Nanobody recognition of a dGTP triphosphohydrolase inhibitor

A tryptophan, one residue from the end of the chain, was the most distinctive feature of the site studied on the dGTP triphosphohydrolase inhibitor. Around it lay leucines, a histidine and several charged side chains. All structures and outcomes described here were predicted by a model, and none was measured.

Target sequence: MGRLYSGNLAAYKDAIKRLREDHSVDVVVETYRREDYAQRRWVAGETLRVVLRNGVELTSKRFEQSDEDVRCNAQTEWLRKVHSDLKHWK

Starting nanobody: QVKLEESGGGSVQAGGSLRLSCAASGHINGAYMMGWFRQVPGKEREGVARIIVGSDSTWYADSVRDRFTISQDNAKNTVYLQMNSLKLEDTAIYYCTLKRLNEGNLSGGKLVWGQGTQVTVSS

Residues are numbered sequentially along each chain, without an antibody numbering scheme. In the starting complex, the target's Trp89 was surrounded by the nanobody's Met33, Phe37, Arg50, Trp59 and Thr97. CDR2 reached the target's His23, Leu52 and Arg53, while CDR3 lay against its Leu58, Thr59, Val82 and Asp85. This design served as the initial lead, and each variant was built on the current lead and compared with it.

The first variant was S57H+G104A. Ser57 in CDR2 had rested against the target's His23 and hydrogen-bonded to its backbone, whereas Gly104 in CDR3 had no lasting contact. Relative to the current lead, predicted binding deteriorated. No reliable pose emerged. A histidine may have been too bulky beside His23, but its effect could not be separated from that of replacing the flexible glycine.

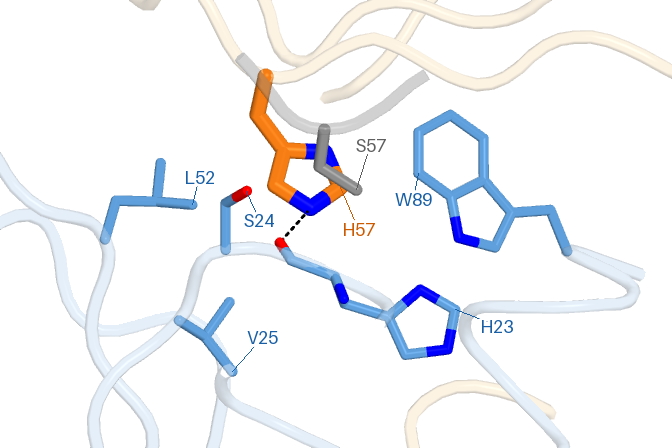
S57H near the target's His23, Ser24 and Val25, with the old side chain gray, the new one orange and target residues blue. Each close-up shows one of several predicted models, with close polar atoms joined by dashes; the description keeps to bonds found in a majority of the models.

R50N+D56Y altered two charged CDR2 residues. Arg50 had lain against the target's Trp89 and hydrogen-bonded to the backbone of Leu86, and Asp56 had formed a salt bridge with the target's Arg53. Following these substitutions, the modelled complex showed impaired binding. Its pose was uncertain. Asparagine lacks arginine's reach and tyrosine cannot form a salt bridge, so either change could have been responsible.

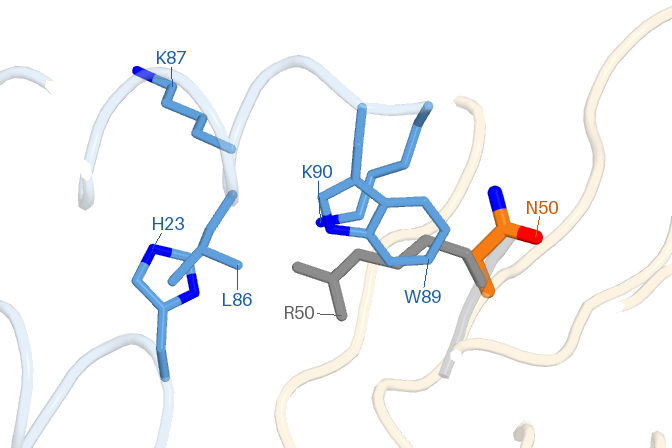
R50N with the target's Leu86, Trp89 and Lys90.

E103K reversed the charge of a CDR3 glutamate that had made no persistent contact with the target. The substitution raised predicted affinity, and the variant became the current lead. Lys103 formed a salt bridge with the target's Glu57 and a backbone hydrogen bond to Thr59, although CDR2 gave up contacts with Leu58 and Lys87. The likely explanation was electrostatic, since a side chain that would repel Glu57 had been exchanged for one that attracts it.

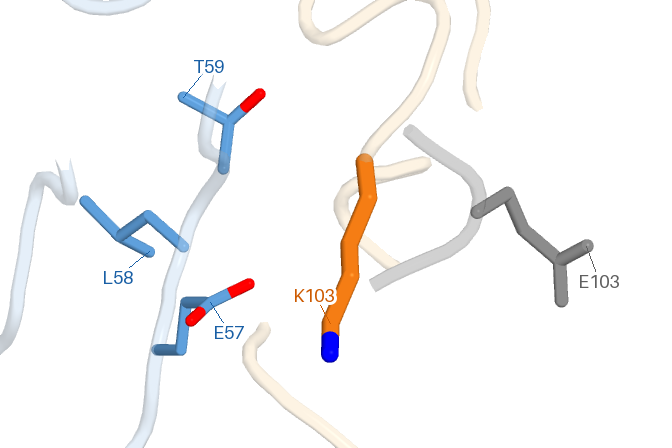
E103K with the target's Glu57, Leu58 and Thr59.

L106R replaced the CDR3 leucine that sat against the target's Thr59, Val82, Asp85 and Leu86. Engineered into the current lead, it loosened predicted binding. Arg106 found no stable partner, and the backbone bond from Lys103 to the target's Thr59 disappeared. Despite the nearby aspartate, this patch apparently suited a compact hydrophobic group better than a long, strongly solvated cation.

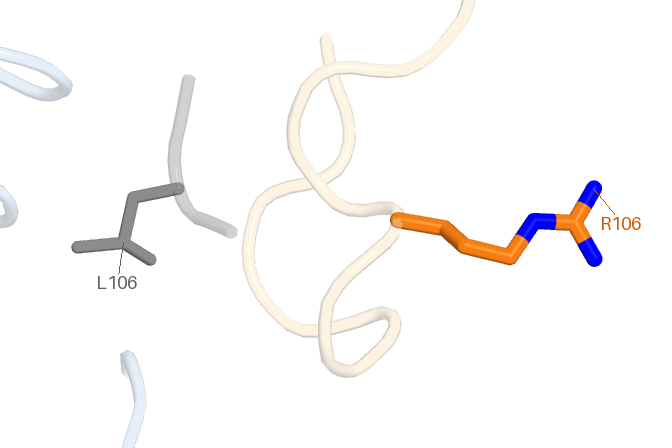
L106R, with the previous binder superimposed on the new pose.

S55A removed the hydroxyl of a CDR2 serine that only grazed the target's His23, Ser24 and Leu52. Computed binding declined relative to the current lead. Ala55 made only marginal contact with the target's Leu52 and Arg53, and farther away the nanobody's Ala49 lost its backbone hydrogen bond to Trp89. The local contacts offered no clear explanation.

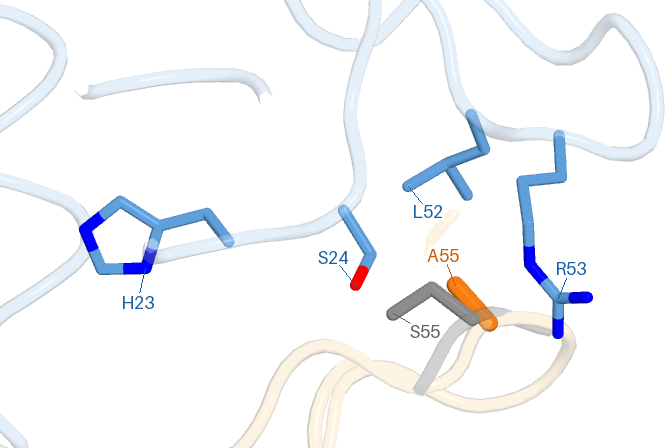
S55A with the target's His23, Ser24, Leu52 and Arg53.

S57T+T58V changed adjacent CDR2 residues. Ser57 touched the target's His23 and hydrogen-bonded to it, while Thr58 had no regular partner. With both substitutions, the complex showed severely impaired binding in the prediction. It could not be modelled with confidence, and the loss could not be assigned to either residue.

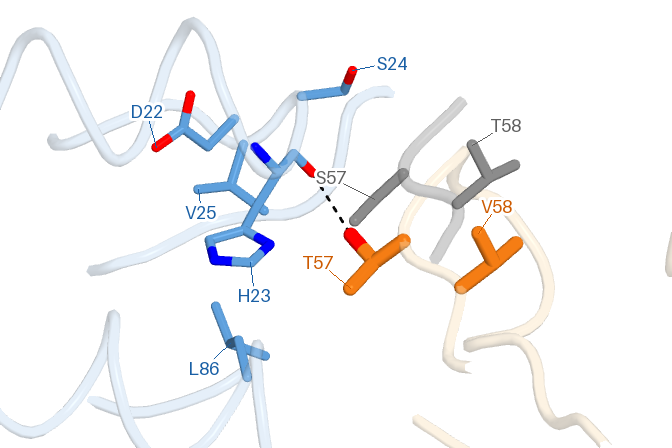
S57T+T58V near the target's Asp22, His23 and Leu86.

G35N introduced a side chain at the end of CDR1, where Gly35 had just brushed the target's Trp89. It lowered predicted affinity sharply. No dependable pose was obtained. Glycine probably left room for the indole or neighbouring nanobody residues, and asparagine would have crowded that space with a polar amide.

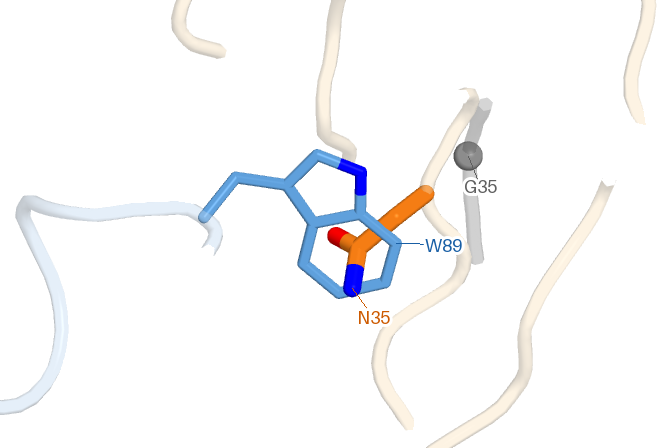
G35N and the target's Trp89, with the variant superimposed on the earlier design's pose.

G54I+S107N involved both CDR2 and CDR3. Gly54 had lightly touched the target's Leu52 and Asn54, and Ser107 had rested on its Asp85. Introduced together, the substitutions greatly loosened modelled binding. The pose was again unresolved. A branched isoleucine may have strained a turn that relied on glycine, though a contribution from Asn107 could not be excluded.

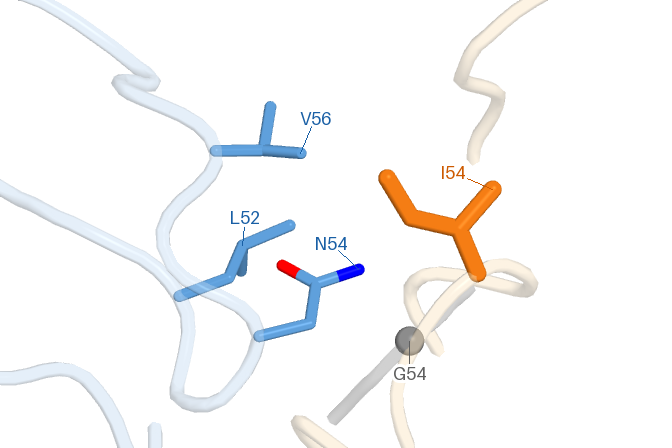
G54I with the target's Leu52, Asn54 and Val56.

S55V returned to the serine that skimmed the target's His23, Ser24 and Leu52. Against the current lead, predicted binding deteriorated. Val55 did pack against the target's Leu52 and Asn54, and the nanobody's Trp59 gained contact with Lys87. These additions did not account for the decline, and showed that more contact need not mean a better prediction.

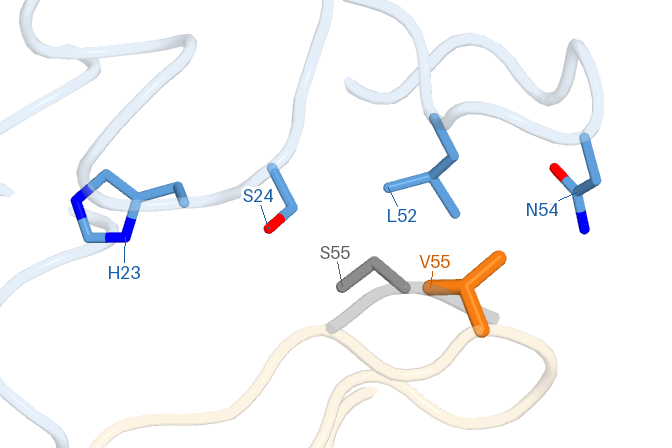
S55V with the target's His23, Ser24, Leu52 and Asn54.

S55A+S57T combined two substitutions seen earlier, at the lightly engaged Ser55 and at Ser57, which hydrogen-bonded to the target's His23. The resulting complex showed improved predicted binding and became the current lead.

The pose shifted. Thr57 kept the hydrogen bond to His23 and also packed against the target's Leu86 and Trp89, while Gly54 and Ala55 made backbone hydrogen bonds to its Arg53. The nanobody's Ile52 moved onto Trp89 as Trp36 and Phe37 lost contact with it. Since S55A had been unfavorable alone, and S57T when paired with T58V, the two substitutions probably cooperated in reseating CDR2.

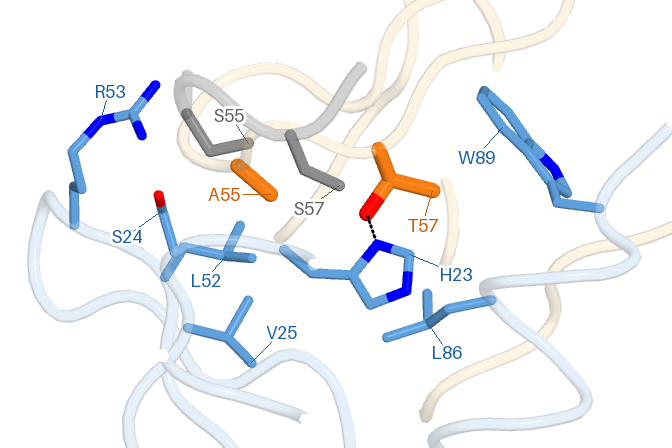
S55A+S57T with the target's His23, Arg53, Leu86 and Trp89.

M33A shortened a CDR1 methionine that lay against the target's Trp89 and, in the shifted pose, no longer reached Leu86. It raised computed affinity and was carried forward in the current lead. Ala33 still touched Trp89, and the salt bridge from Lys103 to the target's Glu57 re-formed, although Gly104 lost a backbone bond to Leu58. A methyl group seemed sufficient here, perhaps letting the indole settle without having to immobilize a long, flexible side chain.

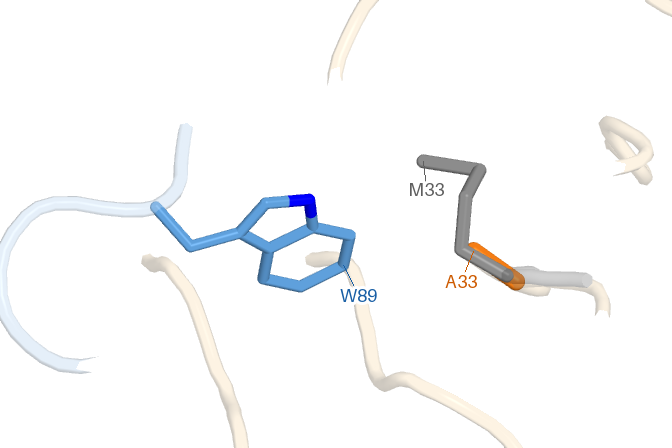
M33A with the target's Trp89.

T57D placed a carboxylate where Thr57 had hydrogen-bonded to the target's His23 and nestled against Leu86 and Trp89. In the current lead, it loosened predicted binding drastically. No credible pose remained. Burying a charge against leucine and tryptophan would be costly, and the target's nearby Asp22 may have added repulsion.

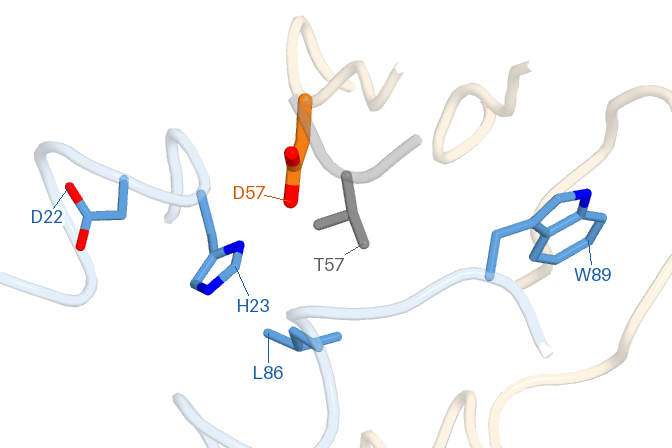
T57D near the target's Asp22, His23, Leu86 and Trp89.

T58V was then tested alone, at a threonine with only glancing contact to the target's Trp89. Predicted binding persisted essentially unchanged, and the current lead was retained. Val58 was equally peripheral, although the nanobody's Leu106 lost contact with Asp85. Valine has nearly the shape of threonine, and the hydroxyl appeared dispensable in this pose.

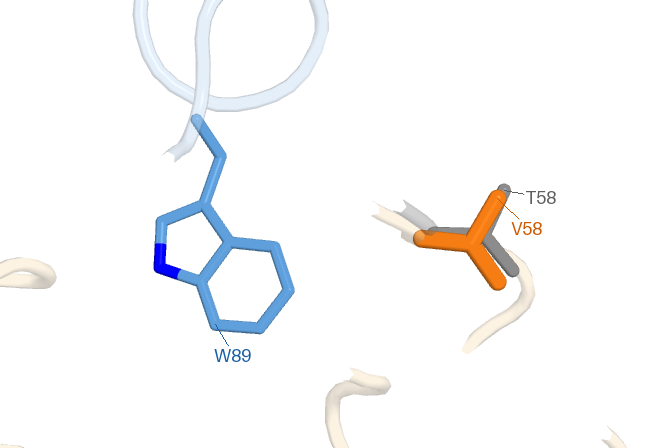
T58V with the target's Trp89.

A55G+L106I altered two engaged residues. Ala55 had a backbone hydrogen bond to the target's Arg53, while Leu106 lay against its Leu58, Asp85, Leu86 and Trp89 and made a backbone hydrogen bond to Trp89. Following this change, the modelled complex showed greatly impaired binding.

Gly55 lost steady contact, Ile106 no longer reached Trp89, and the nanobody's Asp56 came away from the target's His23. Glycine may have made the CDR2 turn too flexible, but this variant alone could not apportion the loss.

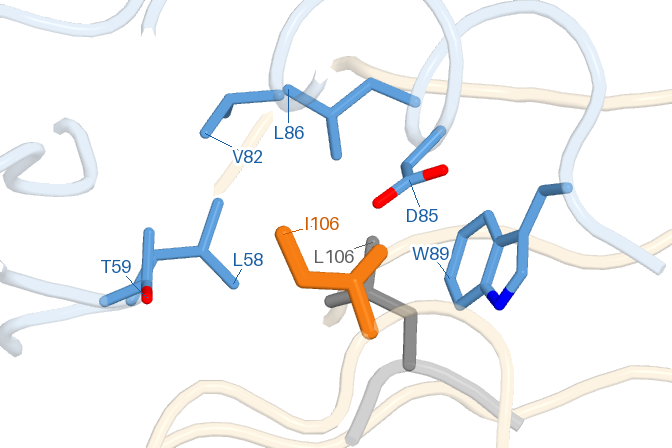
L106I with the target's Leu58, Asp85, Leu86 and Trp89.

G104I+L106I paired the same leucine substitution with one at Gly104, which only skirted the target's Leu58 and Thr59. The pair left predicted affinity about the same, and was not adopted. Ile104 barely reached Thr59, Ile106 packed on Leu58 and Leu86, and Lys103 regained its backbone bond to Thr59. The tolerance of Ile106 pointed toward A55G as the main liability in the preceding variant, unless Ile104 compensated here.

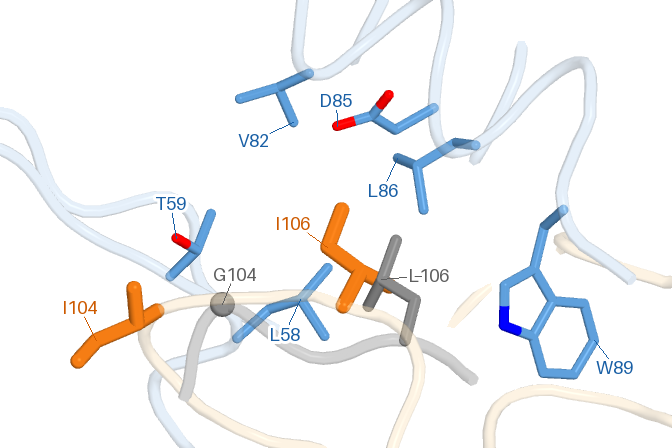
G104I+L106I with the target's Leu58, Thr59, Leu86 and Trp89.

T57S removed a methyl group from the threonine lodged among the target's His23, Leu86 and Trp89. Built into the current lead, it loosened computed binding substantially. Ser57 left His23 and hydrogen-bonded instead to Trp89 and the backbone of Leu86. The Ala55 bond to the target's Arg53 and the Lys103 salt bridge were both lost. The methyl probably filled a small hydrophobic recess and oriented the hydroxyl, helping to hold this pose.

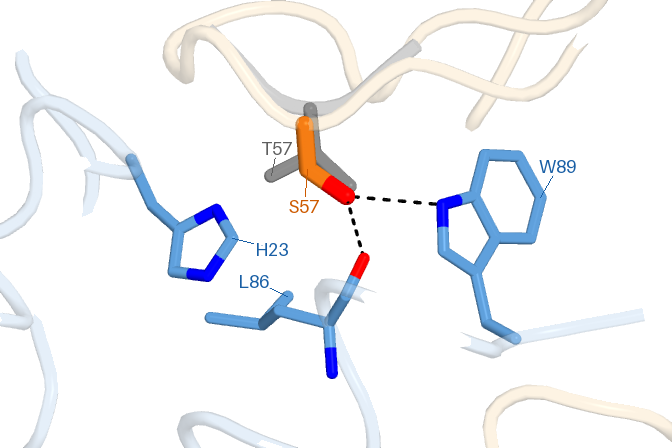
T57S with the target's His23, Leu86 and Trp89.

R50K exchanged the arginine that lay along the target's Trp89 and hydrogen-bonded to the backbone of Lys90. Relative to the current lead, predicted binding was practically unchanged, so arginine stayed. Lys50 preserved both interactions and also packed against Lys90. A long aliphatic stem ending in a positively charged donor seemed to be enough.

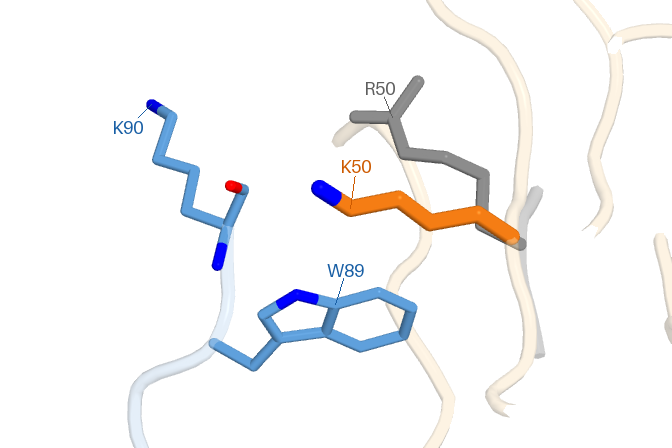
R50K with the target's Trp89 and Lys90.

T57I+K103T replaced Thr57, with its hydrogen bond to the target's His23 and packing on Leu86 and Trp89, and Lys103, the partner of the target's Glu57. The complex showed much weaker predicted binding.

Ile57 kept the packing but could not hydrogen-bond through its side chain, and Thr103 touched the target's Thr59 without replacing the salt bridge. Ala55 and Asp56 also lost their backbone bonds to Arg53 and His23, respectively. Both missing side-chain interactions plausibly mattered, although their shares were not separated.

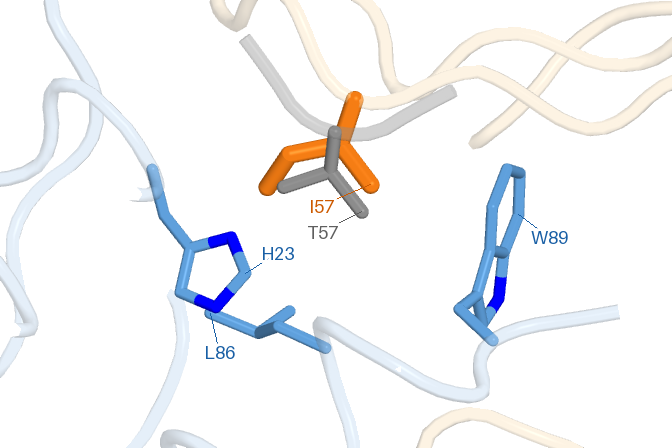
T57I with the target's His23, Leu86 and Trp89.

The best design overall was therefore M33A+S55A+S57T+E103K. Its interface was modelled with confidence, and its predicted binding was far better than that of the starting nanobody.

Final nanobody: QVKLEESGGGSVQAGGSLRLSCAASGHINGAYAMGWFRQVPGKEREGVARIIVGADTTWYADSVRDRFTISQDNAKNTVYLQMNSLKLEDTAIYYCTLKRLNKGNLSGGKLVWGQGTQVTVSS

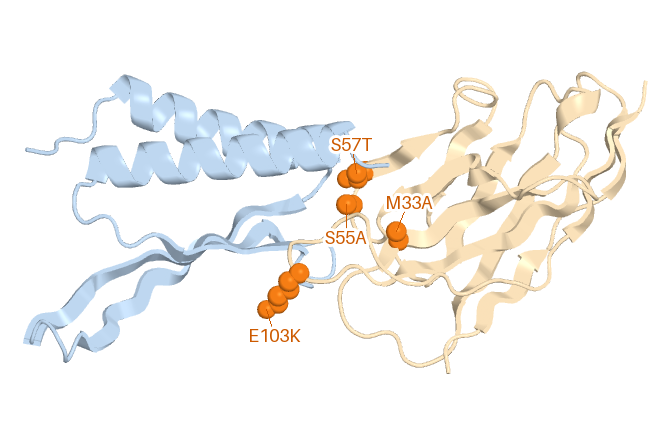
The final complex, with the target pale blue, the nanobody pale orange and side chains that differ from the start as orange spheres.

Taken together, the predictions favored a binder that enclosed the target's Trp89 with Ala33, Ile52, Trp59, Leu106 and a long basic residue, arginine or lysine, at position 50. Threonine best suited position 57, apparently offering a hydroxyl to the target's His23 and a methyl to Leu86 and Trp89. Alanine at 55 was favored only alongside that threonine, in a turn where Gly54 and Ala55 made backbone bonds to the target's Arg53 and Asp56 paired with its charge. In CDR3, the predictions favored lysine at 103 opposite the target's Glu57, and an aliphatic side chain at 106 against its Leu58 and Leu86. Position 58 of the nanobody accepted threonine or valine in the final pose.

The predictions disfavored aspartate at 57, arginine at 106, asparagine at 35, valine at 55 in the earlier pose, and a return to serine at 57 once CDR2 had shifted. With less certainty, because the substitutions came in pairs, they also argued against bulk at 54 or 57, glycine at 55, and removal of the charges at 50, 56 and 103.